# A nanobody against a Cyclobacteriaceae response regulator

Consider a tyrosine at the end of a helix, offering a ring to lean on, a hydroxyl and a backbone open to hydrogen bonds. It belonged to our target, a Cyclobacteriaceae response regulator with a CheY-like receiver domain and a helix-turn-helix DNA-binding domain. Every structure and verdict here came from computation, with no affinity ever measured.

The target sequence: MENTKNVLIIEDEILIAEDLAFLLEDMGYRHIGIANNSEKALELFCNHQVDLVLCDININGDKDGIETVQVLLQYKKTPIIYISAFSDQKTVQRAIATSPSSFLTKPYNERSVQIAIDLAVANFSKNSLQLEENETYQKLTQREREIIALIAEGKTSSEIADRLYISPTTAAKHRNNILAKTGCNNTSEVIKLLYS

The starting nanobody: QVQLQESGGGLVQPGGSLRLSCAASGSTSGILVMGWYRQVPGKERELVATINTDGYTNFADSARGRFTISRGNAKNTVYLQMNNLKPEDTAVYYCWSLSLGRSPSTTWGQGTQVTVSS

This is the structural model for those sequences.
Amino acid sequence: MENTKNVLIIEDEILIAEDLAFLLEDMGYRHIGIANNSEKALELFCNHQVDLVLCDININGDKDGIETVQVLLQYKKTPIIYISAFSDQKTVQRAIATSPSSFLTKPYNERSVQIAIDLAVANFSKNSLQLEENETYQKLTQREREIIALIAEGKTSSEIADRLYISPTTAAKHRNNILAKTGCNNTSEVIKLLYS
Amino acid sequence: QVQLQESGGGLVQPGGSLRLSCAASGSTSGILVMGWYRQVPGKERELVATINTDGYTNFADSARGRFTISRGNAKNTVYLQMNNLKPEDTAVYYCWSLSLGRSPSTTWGQGTQVTVSS
């Protein structure tokens, strides 16, 4: 069933966590557990299929919720919803740097949780497909896409040729084909067009 | 604390095979997961495959069916067998580990270049 998702709850206040778990199950989600610290969160996340994470920013232990999510996302890209009473600018910036899928502000209810989940799923899907959905990028060959990635890293035509084990003349031909297909006058314009 | 040493990278023709290995040393008793990520220039590191201490494996869609991951007898070494290699598999491959404890931590290897010529 497409609506059945496995959810991990990261929250160190047990009554709050159990209320959230009950709410999620009443809404048709399956929680795989409640983690009250970073170690438990990682153990559950790595040993189960997790489709979504709801994570309180403030949890006790050596790592807070944001630091915990940073480790989780190294293992597997997954939709993240932070739960917060909303804090100062510094905390907000730390959370945003992890590219979360959504935020849920306390106090919450079934409607606000569902909206946060819907946004998280939608935003996560968009981020995963951004470059692949670019119509100009779709017209490029696989080799041209490889060359564009090296150009974005700042490699010269000679370095690209060396890296891809092709002649400098072949690399230049691919570069010219990219410019023709994108309608750009130089590689900086190509990068701006595709990576903006 | 944990140190990771990769080997086995190199140049291979399309359709060929390579086997990467990664040996962990140091404080290895807390390792929960080991695996392989790769980085194409201009992109973030992306998952290739992981294996946990229970033998549970996870693969990126691009690797599923072509790559296998296994642990050595001592379980401090992981192997990535890469078959039917394609030019798009060209990347720097990094060994990665996740260790549990009061303050869980991750460790990256130095990376090994895999190049699939066209």

Numbering ran sequentially along each chain, without an antibody scheme. Our tyrosine was target Y75, beside Q74. A neighbouring helix presented E39, L42, C46 and N47, and a loop supplied D62 and K63. Each mutant changed the nanobody and was compared with the incumbent, the best design so far.

## 1. L98→N

We began in CDR3 with L98→N, which was predicted to be very harmful. The leucine had packed against target L42, and without it no reliable complex emerged. Asparagine is similar in size but polar, so this spot probably needed a hydrophobic partner.

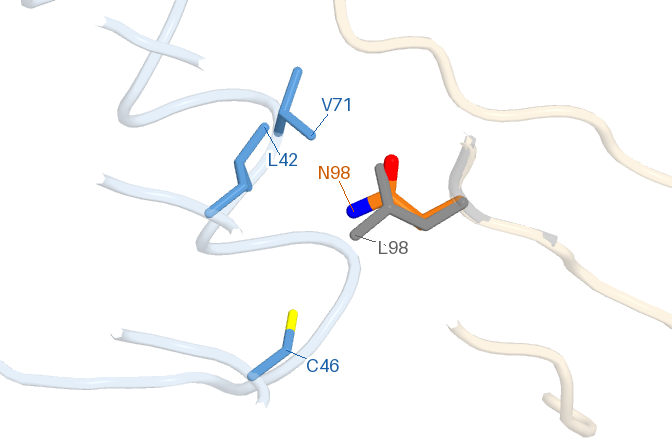
L98→N is laid onto the earlier pose near target L42, C46 and V71, with the old side chain gray, the new one orange and target residues blue. These views use one predicted model apiece and draw its polar contacts as dashes; some don't hold up in repeat predictions, and the text doesn't count them.

## 2. N58→Y and R102→P

Together, N58→Y in CDR2 and R102→P in CDR3 were predicted to do great harm. N58 had only grazed target Y75, and R102 had brushed E39 and D62, yet the mutant could not be placed with confidence. Such faint contacts explained little, though proline may have distorted the loop.

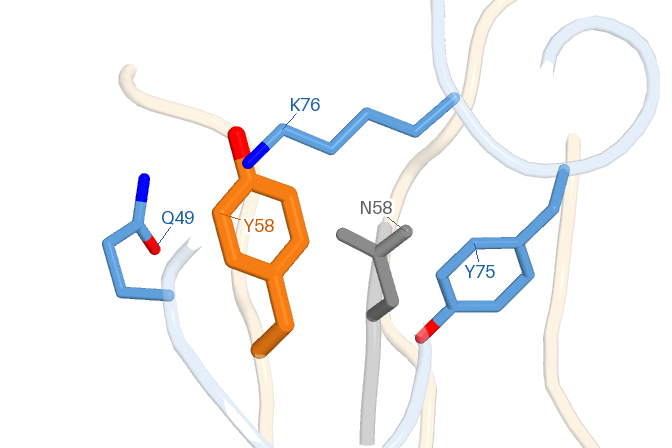
N58→Y is shown with target Q49, Y75 and K76.

## 3. W96→F and S103→Q

The prediction for W96→F with S103→Q, both in CDR3, was strongly harmful. W96 had rested on target Q74 and Y75 and hydrogen-bonded to Q74, while S103 had lain against D62. No dependable pose remained. Phenylalanine lacks tryptophan's hydrogen-bond donor, but the longer glutamine could also have been responsible.

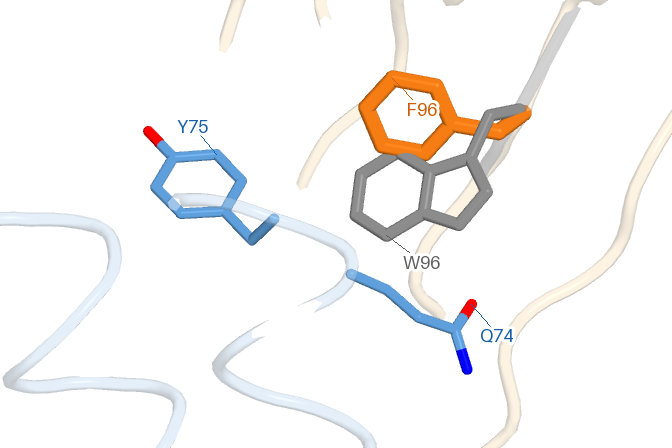
W96→F is laid onto the earlier pose beside target Q74 and Y75.

## 4. N52→D and G101→K

Pairing N52→D in CDR2 with G101→K in CDR3 was predicted to be very harmful. N52 had hydrogen-bonded to target N47, G101 had skimmed E39, and the mutant's placement was uncertain. Aspartate cannot donate a hydrogen bond as asparagine does, and lysine restricts a backbone more than glycine. Either might have mattered.

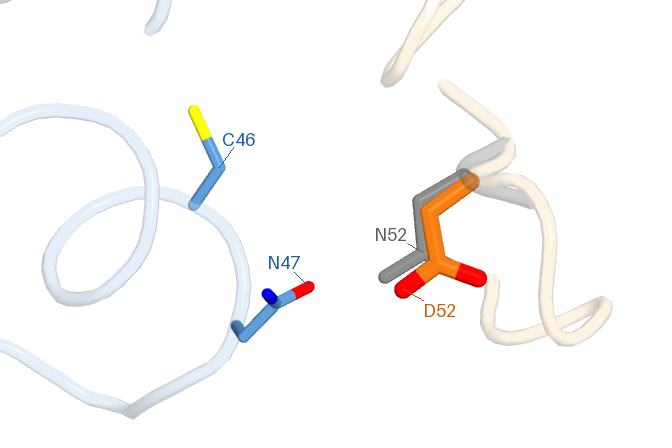
N52→D is overlaid on the earlier pose with target C46 and N47.

## 5. D54→N

D54→N, in CDR2, was predicted to be helpful. The aspartate had made no steady contact, whereas the asparagine just reached target N47. Elsewhere, binder P104 began to pack on K63. A neutral amide may have suited this edge, although the contacts offered only a thin explanation. This mutant became the incumbent.

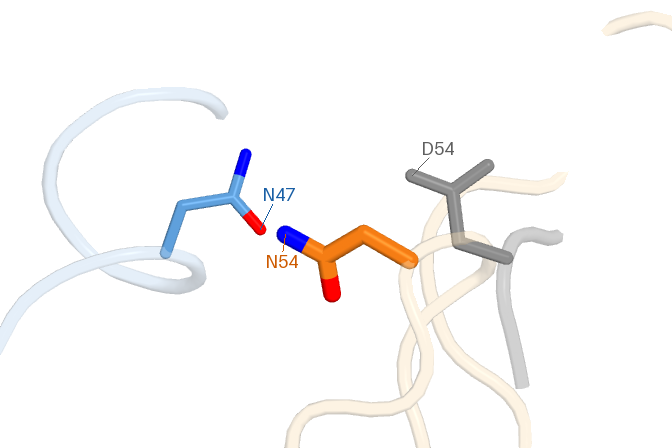
D54→N is shown beside target N47.

## 6. S103→T

Adding a methyl group in CDR3, through S103→T, was predicted to be harmful. Serine had packed against target D62, and threonine hydrogen-bonded to it, but the backbone of neighbouring P104 lost its hydrogen bond to K63. The branched side chain perhaps nudged the loop. Notice that a new hydrogen bond did not guarantee a better design.

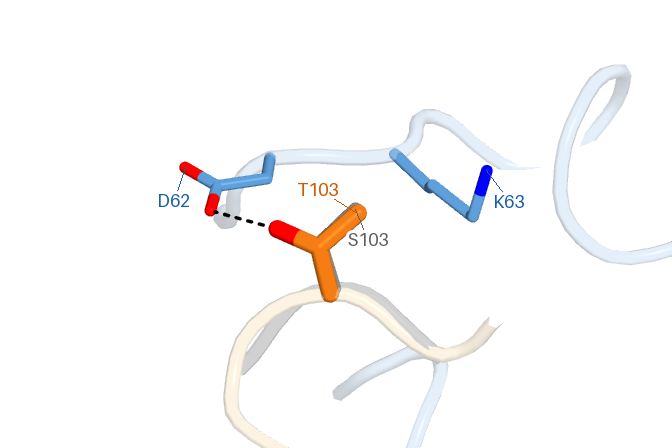
S103→T is shown with target D62 and K63.

## 7. L100→N and P104→F

Severe harm was predicted for the CDR3 pair L100→N and P104→F. L100 had leaned on target E39, while P104 had nestled among S38, E39, L42 and K63, bonding to K63 through its backbone. The mutant found no convincing pose. Replacing a compact, rigid ring with a bulky one plausibly disturbed that fit, but leucine's nonpolar surface went too.

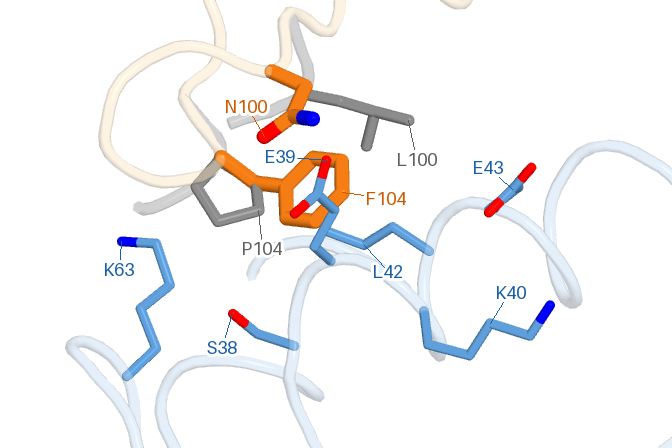
P104→F and L100→N are laid onto the earlier pose near target S38, E39, L42, E43 and K63.

## 8. V33→A

In CDR1, V33→A was predicted to be very helpful. Valine had touched target C46 and Y75; alanine touched only Y75, and the pose shifted. Binder L32 reached L42, T50 hydrogen-bonded to the Y75 backbone, and N52 packed on Y75 while giving up its bond to N47. The smaller side chain apparently let its neighbours settle around the tyrosine. We had a new incumbent, carrying A33 and N54.

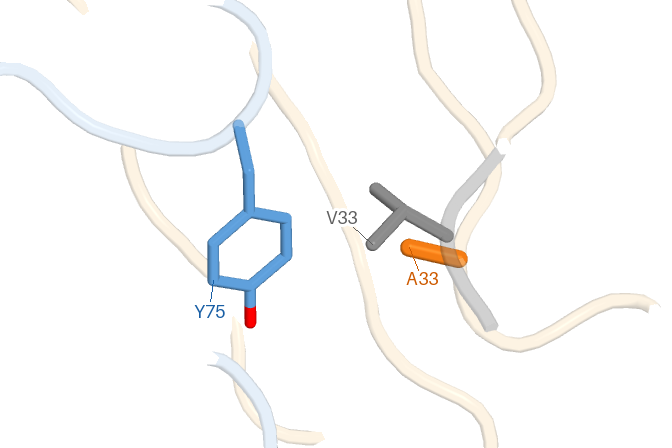
V33→A is shown at target Y75, with the old binder laid onto the new pose.

## 9. T50→Y and L100→G

T50→Y in CDR2, combined with L100→G in CDR3, was predicted to be highly harmful. Like the threonine, Y50 packed on target Y75 and bonded to its backbone. Glycine, however, scarcely reached L42, where leucine had covered both E39 and L42. The pose moved: binder L98 met Y75, but L32 left C46, and N52 lost Y75 and its bond to the C46 backbone. Added bulk, lost packing or both could have caused this.

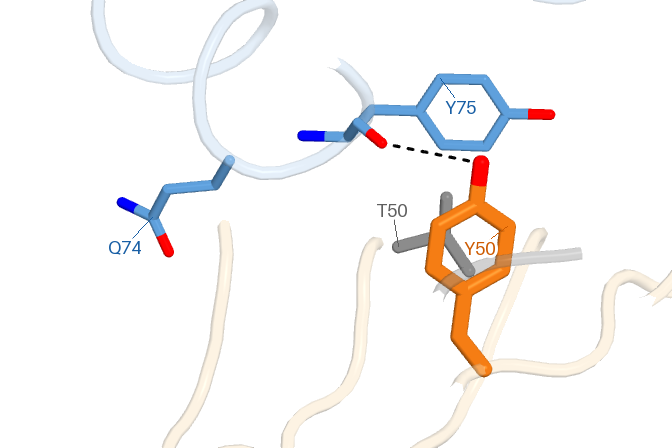
T50→Y is shown with target Q74 and Y75.

## 10. A33→D and L100→R

Two charges arrived with A33→D in CDR1 and L100→R in CDR3, and were predicted to be very harmful. Alanine had sat against target Y75 and leucine against E39 and L42; now no trustworthy complex formed. Arginine might seem a natural partner for E39, but both changes put charge where nonpolar side chains had packed, and their effects could not be separated.

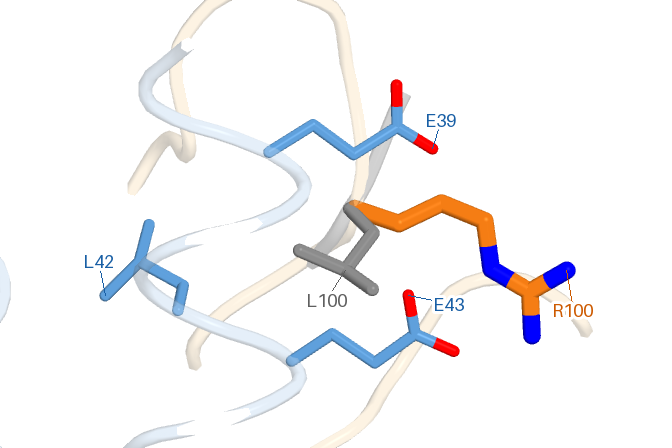
L100→R is overlaid on the earlier pose with target E39, L42 and E43.

## 11. G101→N

The CDR3 change G101→N was predicted to be harmless, with no real gain either. Glycine had barely met target E39, and asparagine made no lasting contact. The position seemed to lie outside the working interface, and the incumbent stayed.

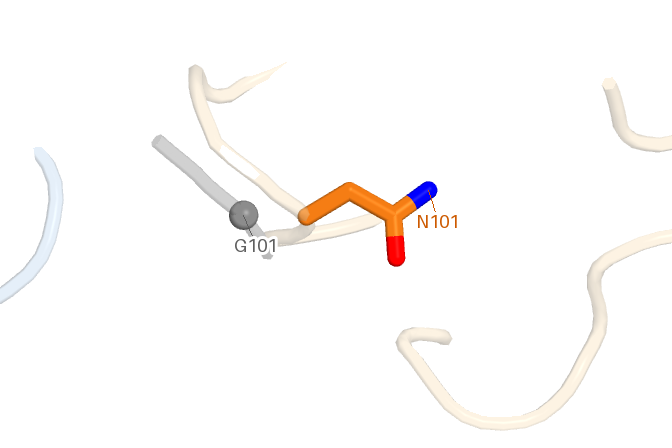
G101→N is shown with no target residue close enough to draw.

## 12. N52→I and N58→E

Changing CDR2 with N52→I and N58→E was predicted to do serious harm. In the incumbent, N52 had bonded to the target C46 backbone and packed on Y75, while N58 had bonded to Y75 and packed on Y75 and K76. The mutant had no credible pose. Isoleucine's side chain cannot hydrogen-bond, and glutamate adds length and charge, so either could have upset this polar network.

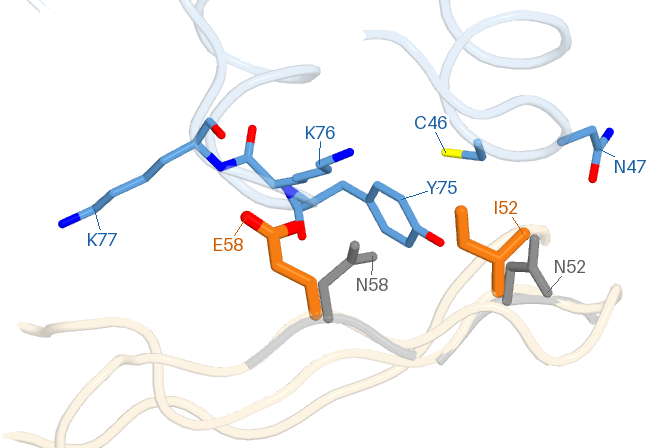
N52→I and N58→E are laid onto the earlier pose with target C46, N47, Y75, K76 and K77.

## 13. N52→S and T106→S

Two serines, N52→S in CDR2 and T106→S in CDR3, were predicted to be harmless, leaving the incumbent in place. S52 kept the bond to the target C46 backbone and the Y75 contact, and added packing on C46. S106 bonded to Q74, which threonine had only brushed. Binder N54 gained contact with N47, and Y56 with H48 and Y75, but L98 lost L42. Gains and losses may have cancelled.

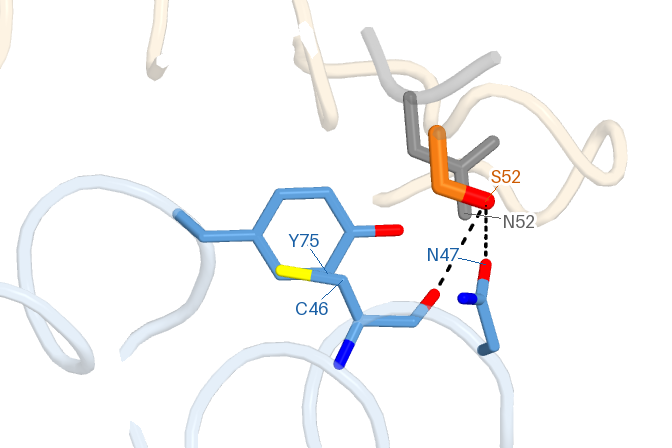
N52→S is shown with target C46, N47 and Y75.

## 14. N52→S and Y56→N

N52→S with Y56→N, both in CDR2, was predicted to be helpful. S52 retained asparagine's contacts, packed on target C46 and bonded to N47. Y56 had merely skimmed Y75, but N56 bonded to the C46 backbone and, through its own backbone, to Y75. Binder L32 also reached E43, N54 packed on N47, and L98 met V71. Small polar side chains seemed to suit these helix ends, though neither change was tested alone. Both joined the incumbent.

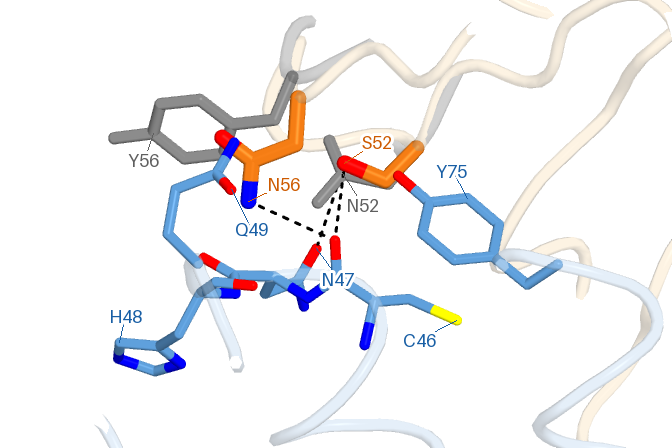
Y56→N and N52→S are shown with target C46, N47, H48, Q49 and Y75, with the old binder laid onto the new pose.

## 15. L98→F and S103→K

Enlarging two CDR3 residues, with L98→F and S103→K, was predicted to be very harmful. L98 had packed on target L42 and V71, and S103 had touched and hydrogen-bonded to D62. The mutant could not be positioned reliably. Lysine offered the opposite charge to D62, but either new side chain may have been too large.

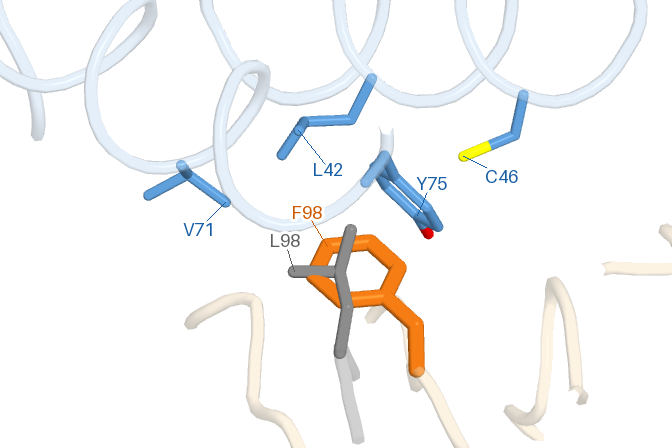
L98→F is shown with target L42, C46, V71 and Y75.

## 16. L98→G

Great harm was predicted for L98→G in CDR3. Leucine's packing on target L42 and V71 vanished, and binder S52 lost its bond to N47, although T106 gained packing and a hydrogen bond at Q74. As with asparagine at this position, the likely cost was leaving a hydrophobic patch without its partner.

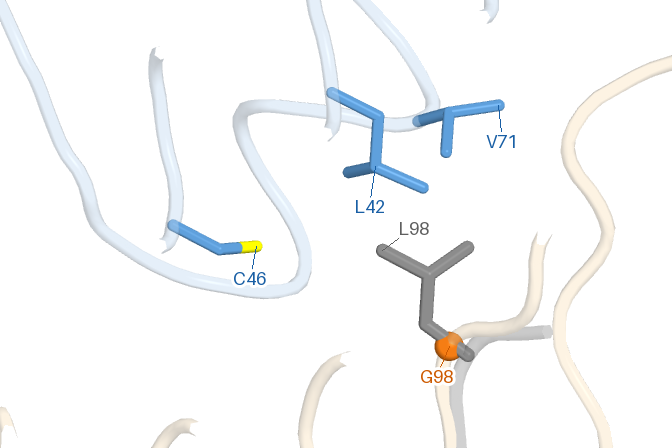
L98→G is shown with target L42, C46 and V71.

## 17. N54→D

Restoring aspartate in CDR2, through N54→D, was predicted to be harmless and left the incumbent unchanged. Asparagine had packed on target N47 and bonded to its backbone; aspartate kept only the packing. The amide's earlier advantage therefore seemed to depend on its surroundings, which had since changed.

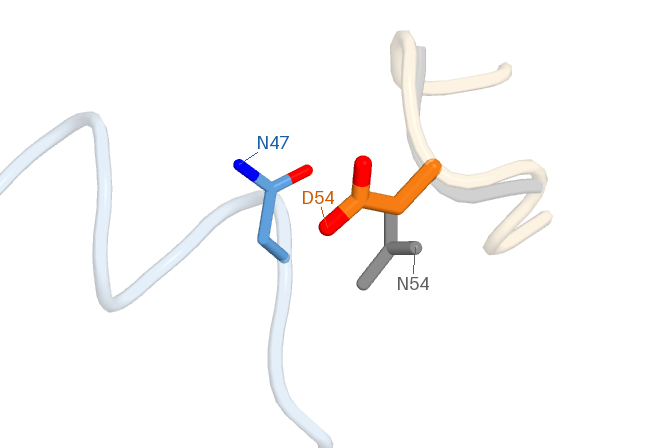
N54→D is shown beside target N47.

## What the predictions favored

The best design was mutant 14, carrying V33→A, N52→S, D54→N and Y56→N. It had a confidently modelled interface and was predicted to be far better than the start.

Its sequence: QVQLQESGGGLVQPGGSLRLSCAASGSTSGILAMGWYRQVPGKERELVATISTNGNTNFADSARGRFTISRGNAKNTVYLQMNNLKPEDTAVYYCWSLSLGRSPSTTWGQGTQVTVSS

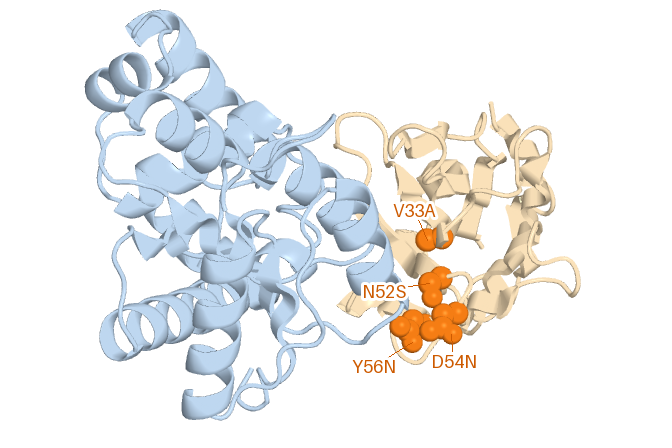
The whole final complex is shown with the target pale blue, the binder pale orange and side chains that differ from the start as orange spheres.

So what did this target want? Around its Y75, the predictions favored a small, nonpolar alanine at binder position 33, with T50 and W96 packing alongside and W96 and framework Y37 hydrogen-bonding to Q74. Around its L42, they favored hydrophobic cover, most clearly leucine at 98, joined by L32, L100 and P104. At its C46 and N47, they favored small hydrogen-bonding residues, serine at 52 and asparagine at 56, while 54 accepted amide or acid. Beside its D62, serine at 103 beat threonine.

The predictions argued against making position 98 polar or empty, and against valine's extra bulk at 33. More tentatively, since those changes came in pairs, they discouraged large or charged replacements at the closely packed positions, even where an opposite charge lay nearby.